# Mutating a nanobody against a dinitrogenase iron-molybdenum cofactor biosynthesis domain

Target sequence: MHIVVATTRGGLDDFVSQHFGRAQTFTVVDVDESGNITDVRVVPNPAHSAPRAAGIQAAQFCIDNGANAVIAGTFGPNASQVLQTAGIKFISVPPMMTVEQAIKTFLHEEL

Starting nanobody (VHH): DVQLVESGGGLVQPGGSLRLSCAASESIAGIIQLAWYRQGPGEQRELVAVITSGGRTNYADSVKGRFTISRDNAKNMVYLLMSNLRPEDTAVYYCNRFLATPWGQGTQVTVSS

Predicted starting complex, target first:
């Protein structure tokens, strides 16, 4: 399972970015069938500096990277529509939540 | 389950400093996020500060630059150092795992005008 989390610096100990579309990076977390984290990658968000339509561009980037789920503080309506049409779960989390806590909370609700 | 007990509250003058302690009943080393919250008279409980297992911190805007959260995994302690206290900081302060229940008794901080 590939979970894409909006971040600034990135990594499990970073805080989830408040806004999906213009997040500085995405932290890509791979989880096995037992719920164990098997890989963590930090990639730049190509939409961060987009002149317009950052939410759509960011959502397309997640689709192209095979995301099963996406986590951020908030999603704009355009990003939400693209993710929903692609069948990708998108989850808003409260402020000051870390990537690791968000993954744990997500997996608990899915199990 | 980890039990967390707050202490160190008291009466302090505006501009003063106070250090709150939070003692855990067992190891906190594996706890992803620990937090301090507060609830003022007639107010809802609000998140004040968080600290991650890796030592990263974040703060509510109202306390940023004045409060410092820390954790000592070896002693199973979480701390909140409060500086330049203001009357609006008057509240019961609670320590807990991020977004967890139940809540402890808390520790009262009163900043007298």
């Amino acid at each position: 399972m590939h979970i894409v989390v909006a971040t600034t610096r990135g990594g499990l100990d970073d805080f989830v970015s408040q806004h999906f579309g213009r997040a500085q990076t995405f932290t890509v977390v791979d989880v096995d069938e037992s719920g164990n984290i098997t890989d963590v990658r930090v990639v730049p968000n190509p939409a961060h500096s987009a002149p317009r339509a950052a939410g759509i561009q960011a959502a397309q980037f997640c689709i192209d990277n095979g995301a099963n789920a996406v986590i951020a503080g908030t999603f704009g309506p355009n990003a939400s529509q693209v993710l929903q049409t692609a069948g990708i779960k998108f989850i808003s989390v409260p402020p000051m939540m870390t990537v690791e806590q968000a993954i744990k909370t997500f997996l608990h609700e899915e199990l | 389950d980890v039990q967390l007990v707050e202490s160190g509250g008291g009466l302090v003058q505006p501009g003063g400093s106070l250090r709150l302690s939070c003692a855990a009943s067992e190891s906190i080393a594996g706890i992803i996020q620990l937090a301090w919250y507060r609830q003022g008279p007639g107010e809802q409980r609000e998140l004040v500060a968080v600290i991650t297992s890796g030592g990263r911190t974040n703060y509510a805007d109202s306390v940023k630059g004045r409060f410092t959260i820390s954790r000592d995994n070896a002693k199973n302690m979480v701390y909140l150092l409060m500086s330049n206290l203001r009357p609006e900081d008057t509240a019961v302060y609670y320590c807990n795992r991020f977004l967890a229940t139940p809540w402890g008794q808390g520790t009262q901080v009163t900043v007298s005008s």

The target is a dinitrogenase iron-molybdenum cofactor biosynthesis domain-containing protein from Thermococcaceae. Its site combines a loop carrying D13, D14 and F15, with R9 nearby, a second loop running from P94 to T98, and a helix presenting E100, Q101 and K104.

In the starting complex, binder I32 in CDR1 rests against that helix, while binder Q33 hydrogen bonds to the backbone of target M96 and T98 and to the T98 side chain. The binder's framework L47, CDR2 residues V50, T52 and N58, and CDR3 residue F98 together cover target F15, M96 and M97. Binder R56 forms a salt bridge with target D14.

All structures and binding outcomes here come from a computer model's assessment of the interface, and none is measured. Numbering is sequential along each chain and follows no antibody scheme.

## L99I

L99I is predicted to bind far worse than the starting design, which remains the incumbent. Binder L99 in CDR3 only grazes target P94 and M97, yet with isoleucine the model cannot place the nanobody reliably. Branching nearer the backbone might disturb CDR3, but such faint contacts do not explain the loss.

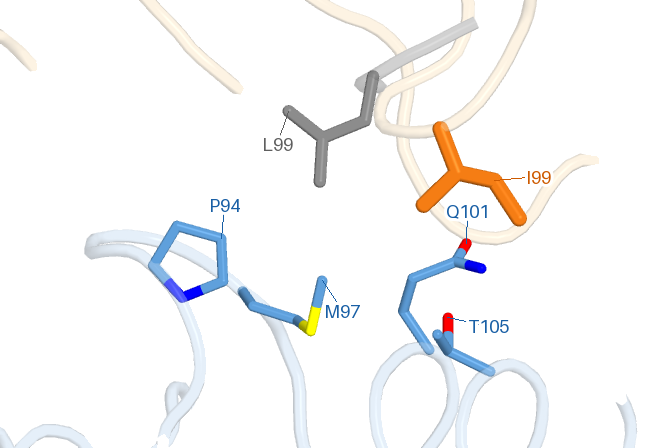
L99I near target P94, M97, Q101 and T105, with the old side chain gray, the new one orange and target residues blue. These views use one predicted model apiece and draw its polar contacts as dashes; the text counts only contacts that most of the models share.

## I32H

I32H is predicted to impair binding severely. The binder's isoleucine lies against target E100, Q101 and K104, whereas the histidine mutant has no dependable bound arrangement. Those helix residues have polar tips but aliphatic stems, which plausibly suit a hydrocarbon side chain better than a polar ring.

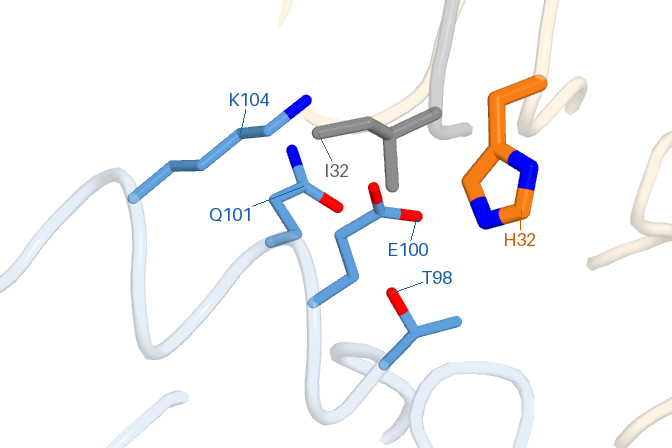
I32H beside target T98, E100, Q101 and K104.

## I32V+L99H

The double mutant I32V+L99H is computed to be highly unfavorable, and its position on the target becomes uncertain. Valine shortens the side chain facing the target helix, and histidine puts a polar ring near target P94 and M97. Either mutation, or both, could be responsible.

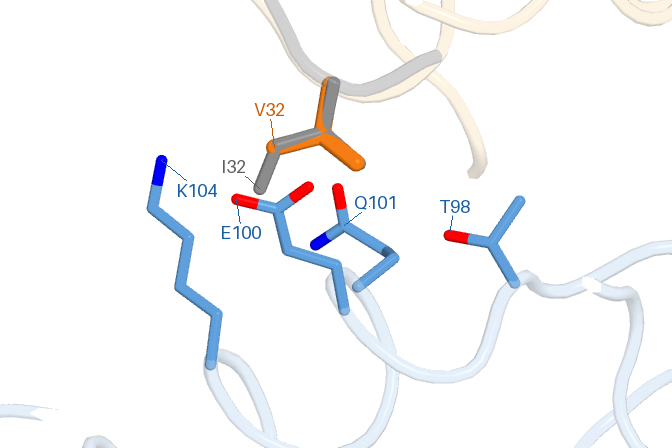
I32V with target T98, E100, Q101 and K104.

## T52S+N58E

T52S+N58E is predicted to bind better and becomes the incumbent. Binder T52 leans on target F15 and T98, while the smaller serine hydrogen bonds to target D13 instead. At binder position 58, glutamate covers target F15 and M96 just as asparagine does. The new hydrogen bond is an appealing explanation, although this mutant cannot separate the two changes.

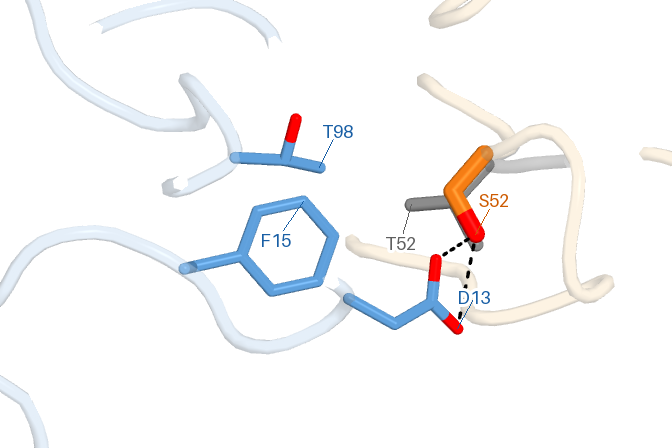
T52S among target D13, F15 and T98.

## G54N

G54N is predicted to be very damaging. Binder G54 in CDR2 makes only glancing contact with target D13, and with asparagine no convincing complex emerges. Glycine permits backbone shapes that other residues disfavor, but the contacts leave the cause unresolved.

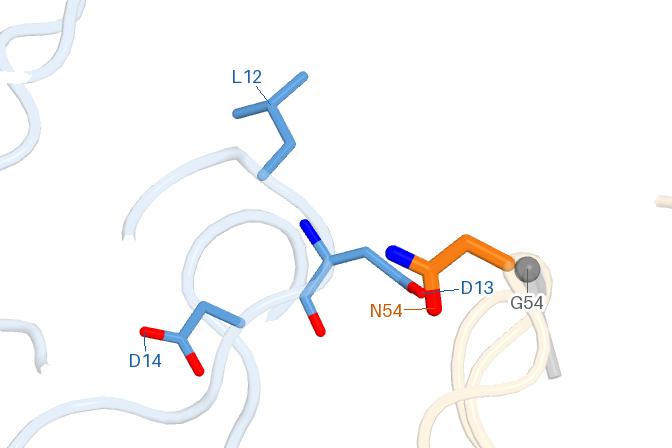
G54N laid onto the earlier design's pose, near target L12, D13 and D14.

## S53R

S53R is predicted to improve binding and is carried forward with T52S+N58E. Binder S53 hardly reaches target D13 and E100, but arginine is long enough to form a salt bridge with E100. The likely benefit is that a nearly idle position now supplies a positive partner for an acidic part of the site.

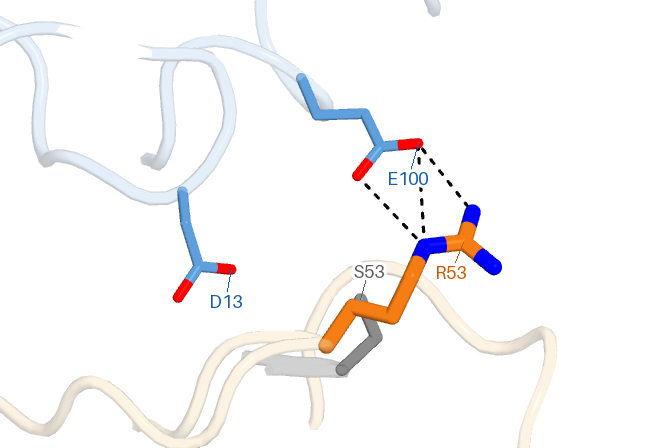
S53R with target D13 and E100.

## R56N

R56N is predicted to be tolerated, with no clear gain, so the incumbent keeps arginine. Binder R56 pairs with target D14 and lies against D13 and F15, but also sits near the positive target R9. Asparagine retains the F15 contact and hydrogen bonds to the side chain and backbone of D13. Those bonds, with relief from charge repulsion, may offset the lost salt bridge.

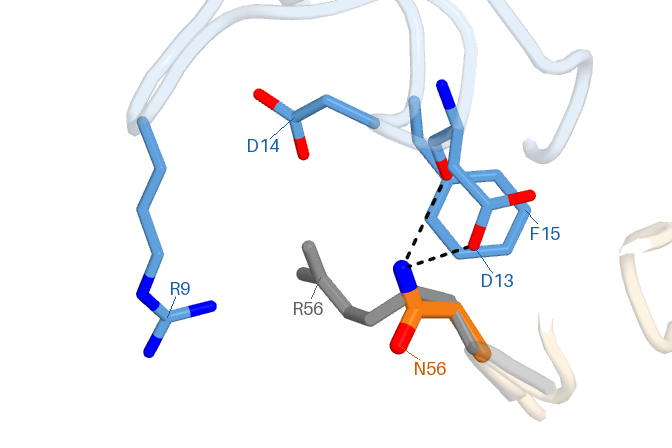
R56N near target R9, D13, D14 and F15.

## F98D

With F98D, the nanobody is predicted to bind much more weakly. The CDR3 phenylalanine rests on target M96 and M97, while aspartate makes no lasting contact. Binder Q33 also loses its hydrogen bond to the target M96 backbone, though it gains contact with Q101, and binder R56 leaves target F15. Replacing a ring with a short, charged group probably removes hydrophobic packing that steadies the wider interface.

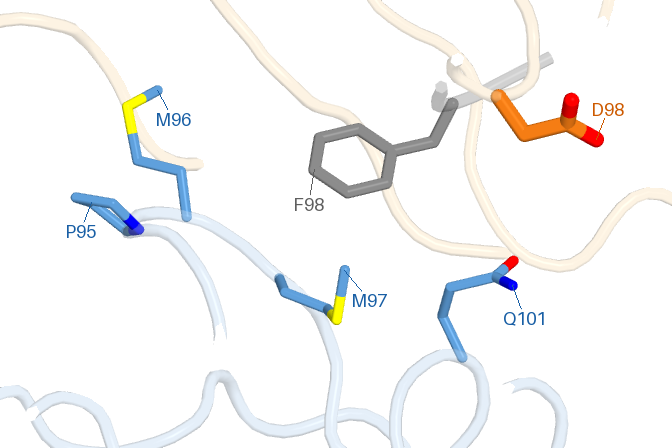
F98D beside target P95, M96, M97 and Q101.

## I32Y

I32Y is computed to be strongly unfavorable. Tyrosine still touches target E100 and K104 but gives up isoleucine's contact with Q101, and binder Q33 loses its hydrogen bond to the target T98 side chain. A large, flat ring seems to fit this helix surface less well than a compact, branched side chain.

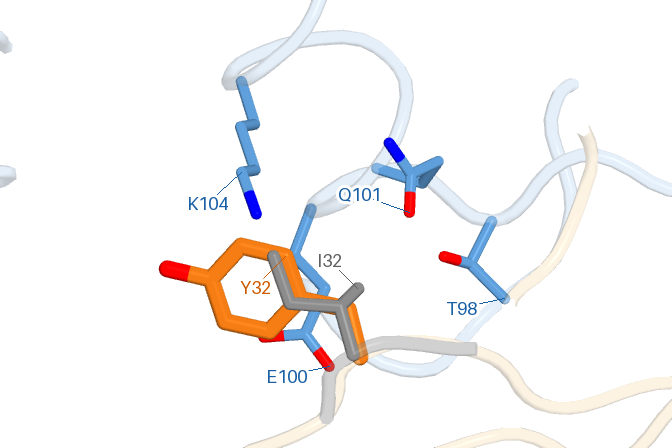
I32Y against target T98, E100, Q101 and K104.

## G54W

G54W leaves predicted binding about the same and is not kept. In the current incumbent, binder G54 makes a backbone hydrogen bond to target D13. Tryptophan lies against D13 instead, apparently an even trade. There is evidently room for a large side chain here, so glycine is not essential in this background.

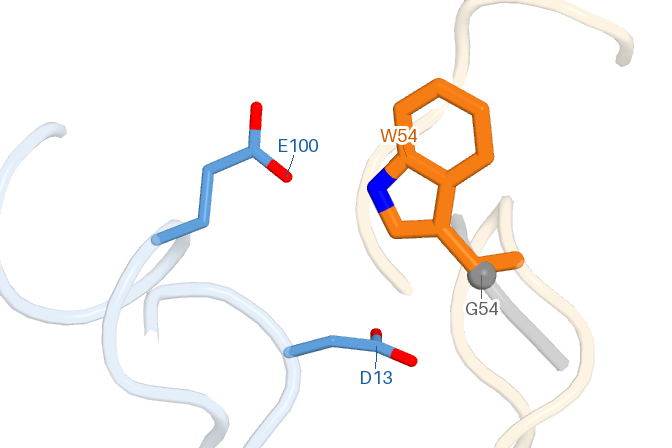
G54W near target D13 and E100.

## I32S

I32S is predicted to bind far worse. Serine keeps contact with target E100 and hydrogen bonds to Q101, but no longer reaches K104. A surface hydrogen bond competes with water, and this one probably cannot repay the loss of isoleucine's broader nonpolar contact.

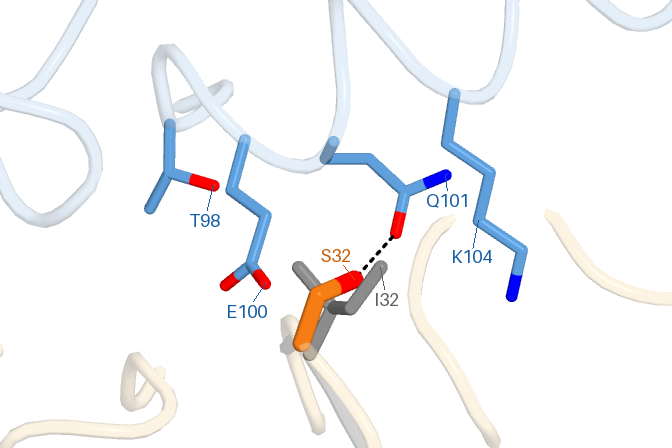
I32S with target T98, E100, Q101 and K104.

## G54Y

The G54Y mutant is predicted to bind more tightly and takes over as the incumbent. Tyrosine rests against target D13, replacing glycine's backbone hydrogen bond. Binder R56 gains a hydrogen bond to the D13 backbone, while binder Q33 loses its bond to the target T98 side chain. Since tryptophan also touches D13 without a gain, the advantage may lie in how tyrosine lets the neighboring CDR2 residues settle.

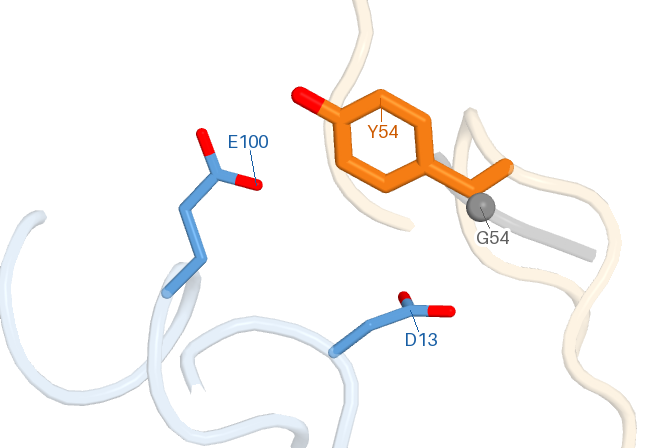
G54Y beside target D13 and E100.

## E58N

Restoring the original residue with E58N is computed to be neutral, and E58 stays. Both side chains contact target F15 and M96, so the negative charge appears to add little. This points toward T52S as the useful half of the earlier pair, although the surrounding sequence has since changed.

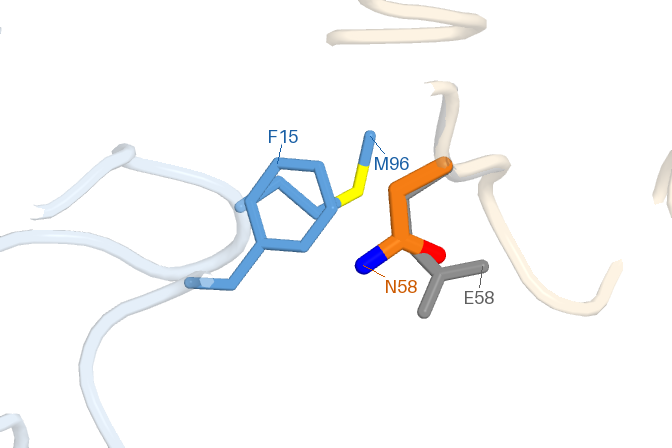
E58N against target F15 and M96.

## Y59Q

Y59Q is predicted to bind about as well as the incumbent and is not adopted. Either residue at binder position 59 merely brushes target M96, as expected at the rim of an interface. Elsewhere, binder Q33 regains its hydrogen bond to the target T98 side chain and binder L99 gains contact with target M97, without a net benefit.

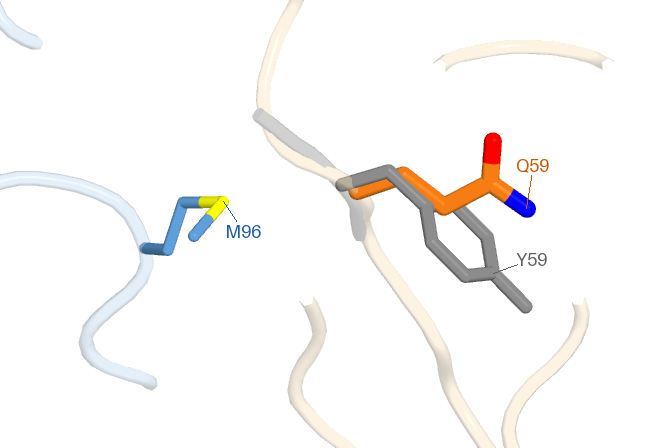
Y59Q near target M96.

## Y54G+E58S

Y54G+E58S is predicted to impair binding. Glycine trades the ring's contact with target D13 for a backbone hydrogen bond, while serine still touches target F15 and M96. Binder R56 loses its bond to the D13 backbone and binder L99 loses contact with target P94, although binder Q33 recovers its bond to the target T98 side chain. Undoing G54Y could account for the decline, but E58S is not tested alone and may contribute.

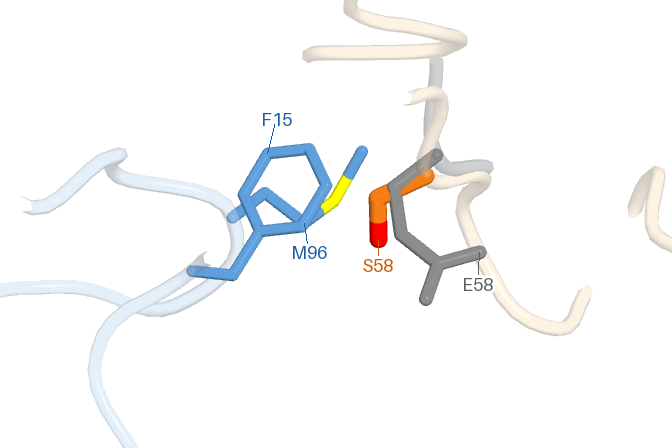
E58S with target F15 and M96.

## G55S

G55S is predicted to be tolerated but brings no advantage, so the incumbent stands. Neither glycine nor serine at this CDR2 position makes persistent contact with the target. The loop seems able to accept a small side chain here without consequence for the interface.

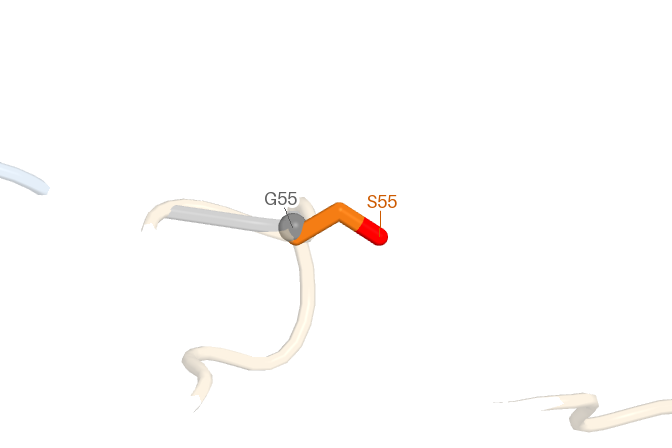
G55S, with no target residue close enough to be drawn.

## R53N

R53N is predicted to bind more weakly, and arginine is retained. The salt bridge to target E100 disappears, leaving asparagine in only marginal contact with D13 and E100, much like the original serine. Both comparisons suggest that this binder position benefits from reach combined with positive charge.

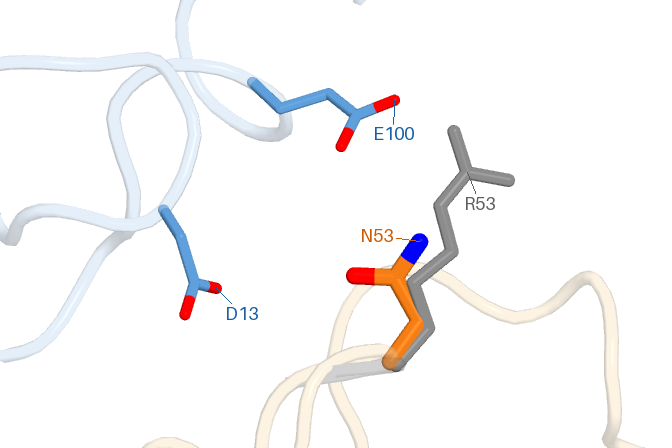
R53N beside target D13 and E100.

## R56D

R56D is predicted to be severely damaging, and the model finds no trustworthy placement for the mutant. The incumbent's arginine pairs with target D14, hydrogen bonds to the D13 backbone and lies against F15. Aspartate would bring a negative charge toward D13 and D14, which probably outweighs any attraction to target R9. The tolerance of asparagine, similar in size but neutral, supports that reading.

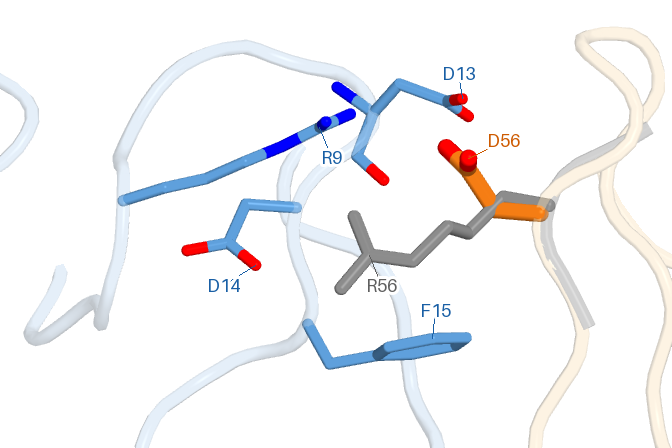
R56D laid onto the earlier design's pose, near target R9, D13, D14 and F15.

## T52S+S53R+G54Y+N58E

The best design overall carries T52S+S53R+G54Y+N58E, all in CDR2. It is predicted to bind far better than the starting nanobody, and its interface is modelled with confidence.

Final sequence: DVQLVESGGGLVQPGGSLRLSCAASESIAGIIQLAWYRQGPGEQRELVAVISRYGRTEYADSVKGRFTISRDNAKNMVYLLMSNLRPEDTAVYYCNRFLATPWGQGTQVTVSS

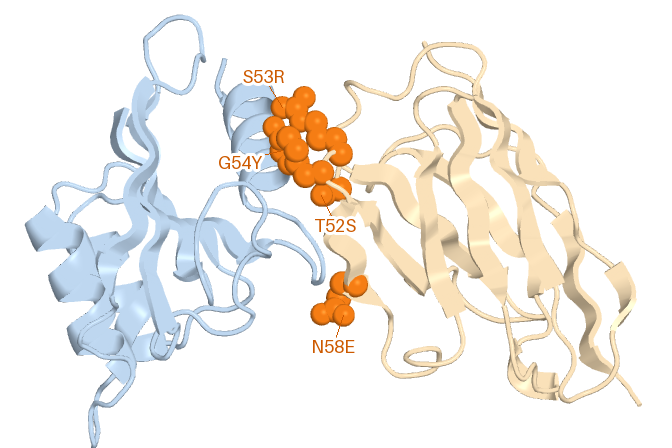
The whole final complex, with the target pale blue, the binder pale orange and the side chains that differ from the start as orange spheres.

## What this target wants from a binder

The predictions favor a hydrophobic core over target F15 and the P94 to M97 stretch, supplied by binder L47, V50, F98 and L99. They favor keeping the ring at binder position 98 and leucine at 99, where even isoleucine is costly for unclear reasons. Binder Q33 ties into the backbone of target M96 and T98, though like L47 and V50 it is never mutated, so its importance is inferred from contacts alone. Against the target helix, binder position 32 prefers isoleucine to histidine, tyrosine or serine, which suggests a need for a medium-sized aliphatic side chain.

The predicted gains come where CDR2 meets the target's acidic residues. The favored combination is binder S52 hydrogen bonding to target D13, binder R53 reaching target E100, and binder Y54 lying against D13. Position 54 is selective: tryptophan only matches glycine, and asparagine fares very poorly in an earlier background. Binder position 56 accepts arginine or neutral asparagine, while positions 55, 58 and 59 tolerate the single mutations tried.

Above all, the predictions argue against reshaping the binder's nonpolar contacts at 32, 98 and 99, and against placing aspartate beside the target's methionines at binder position 98 or its acidic loop at binder position 56.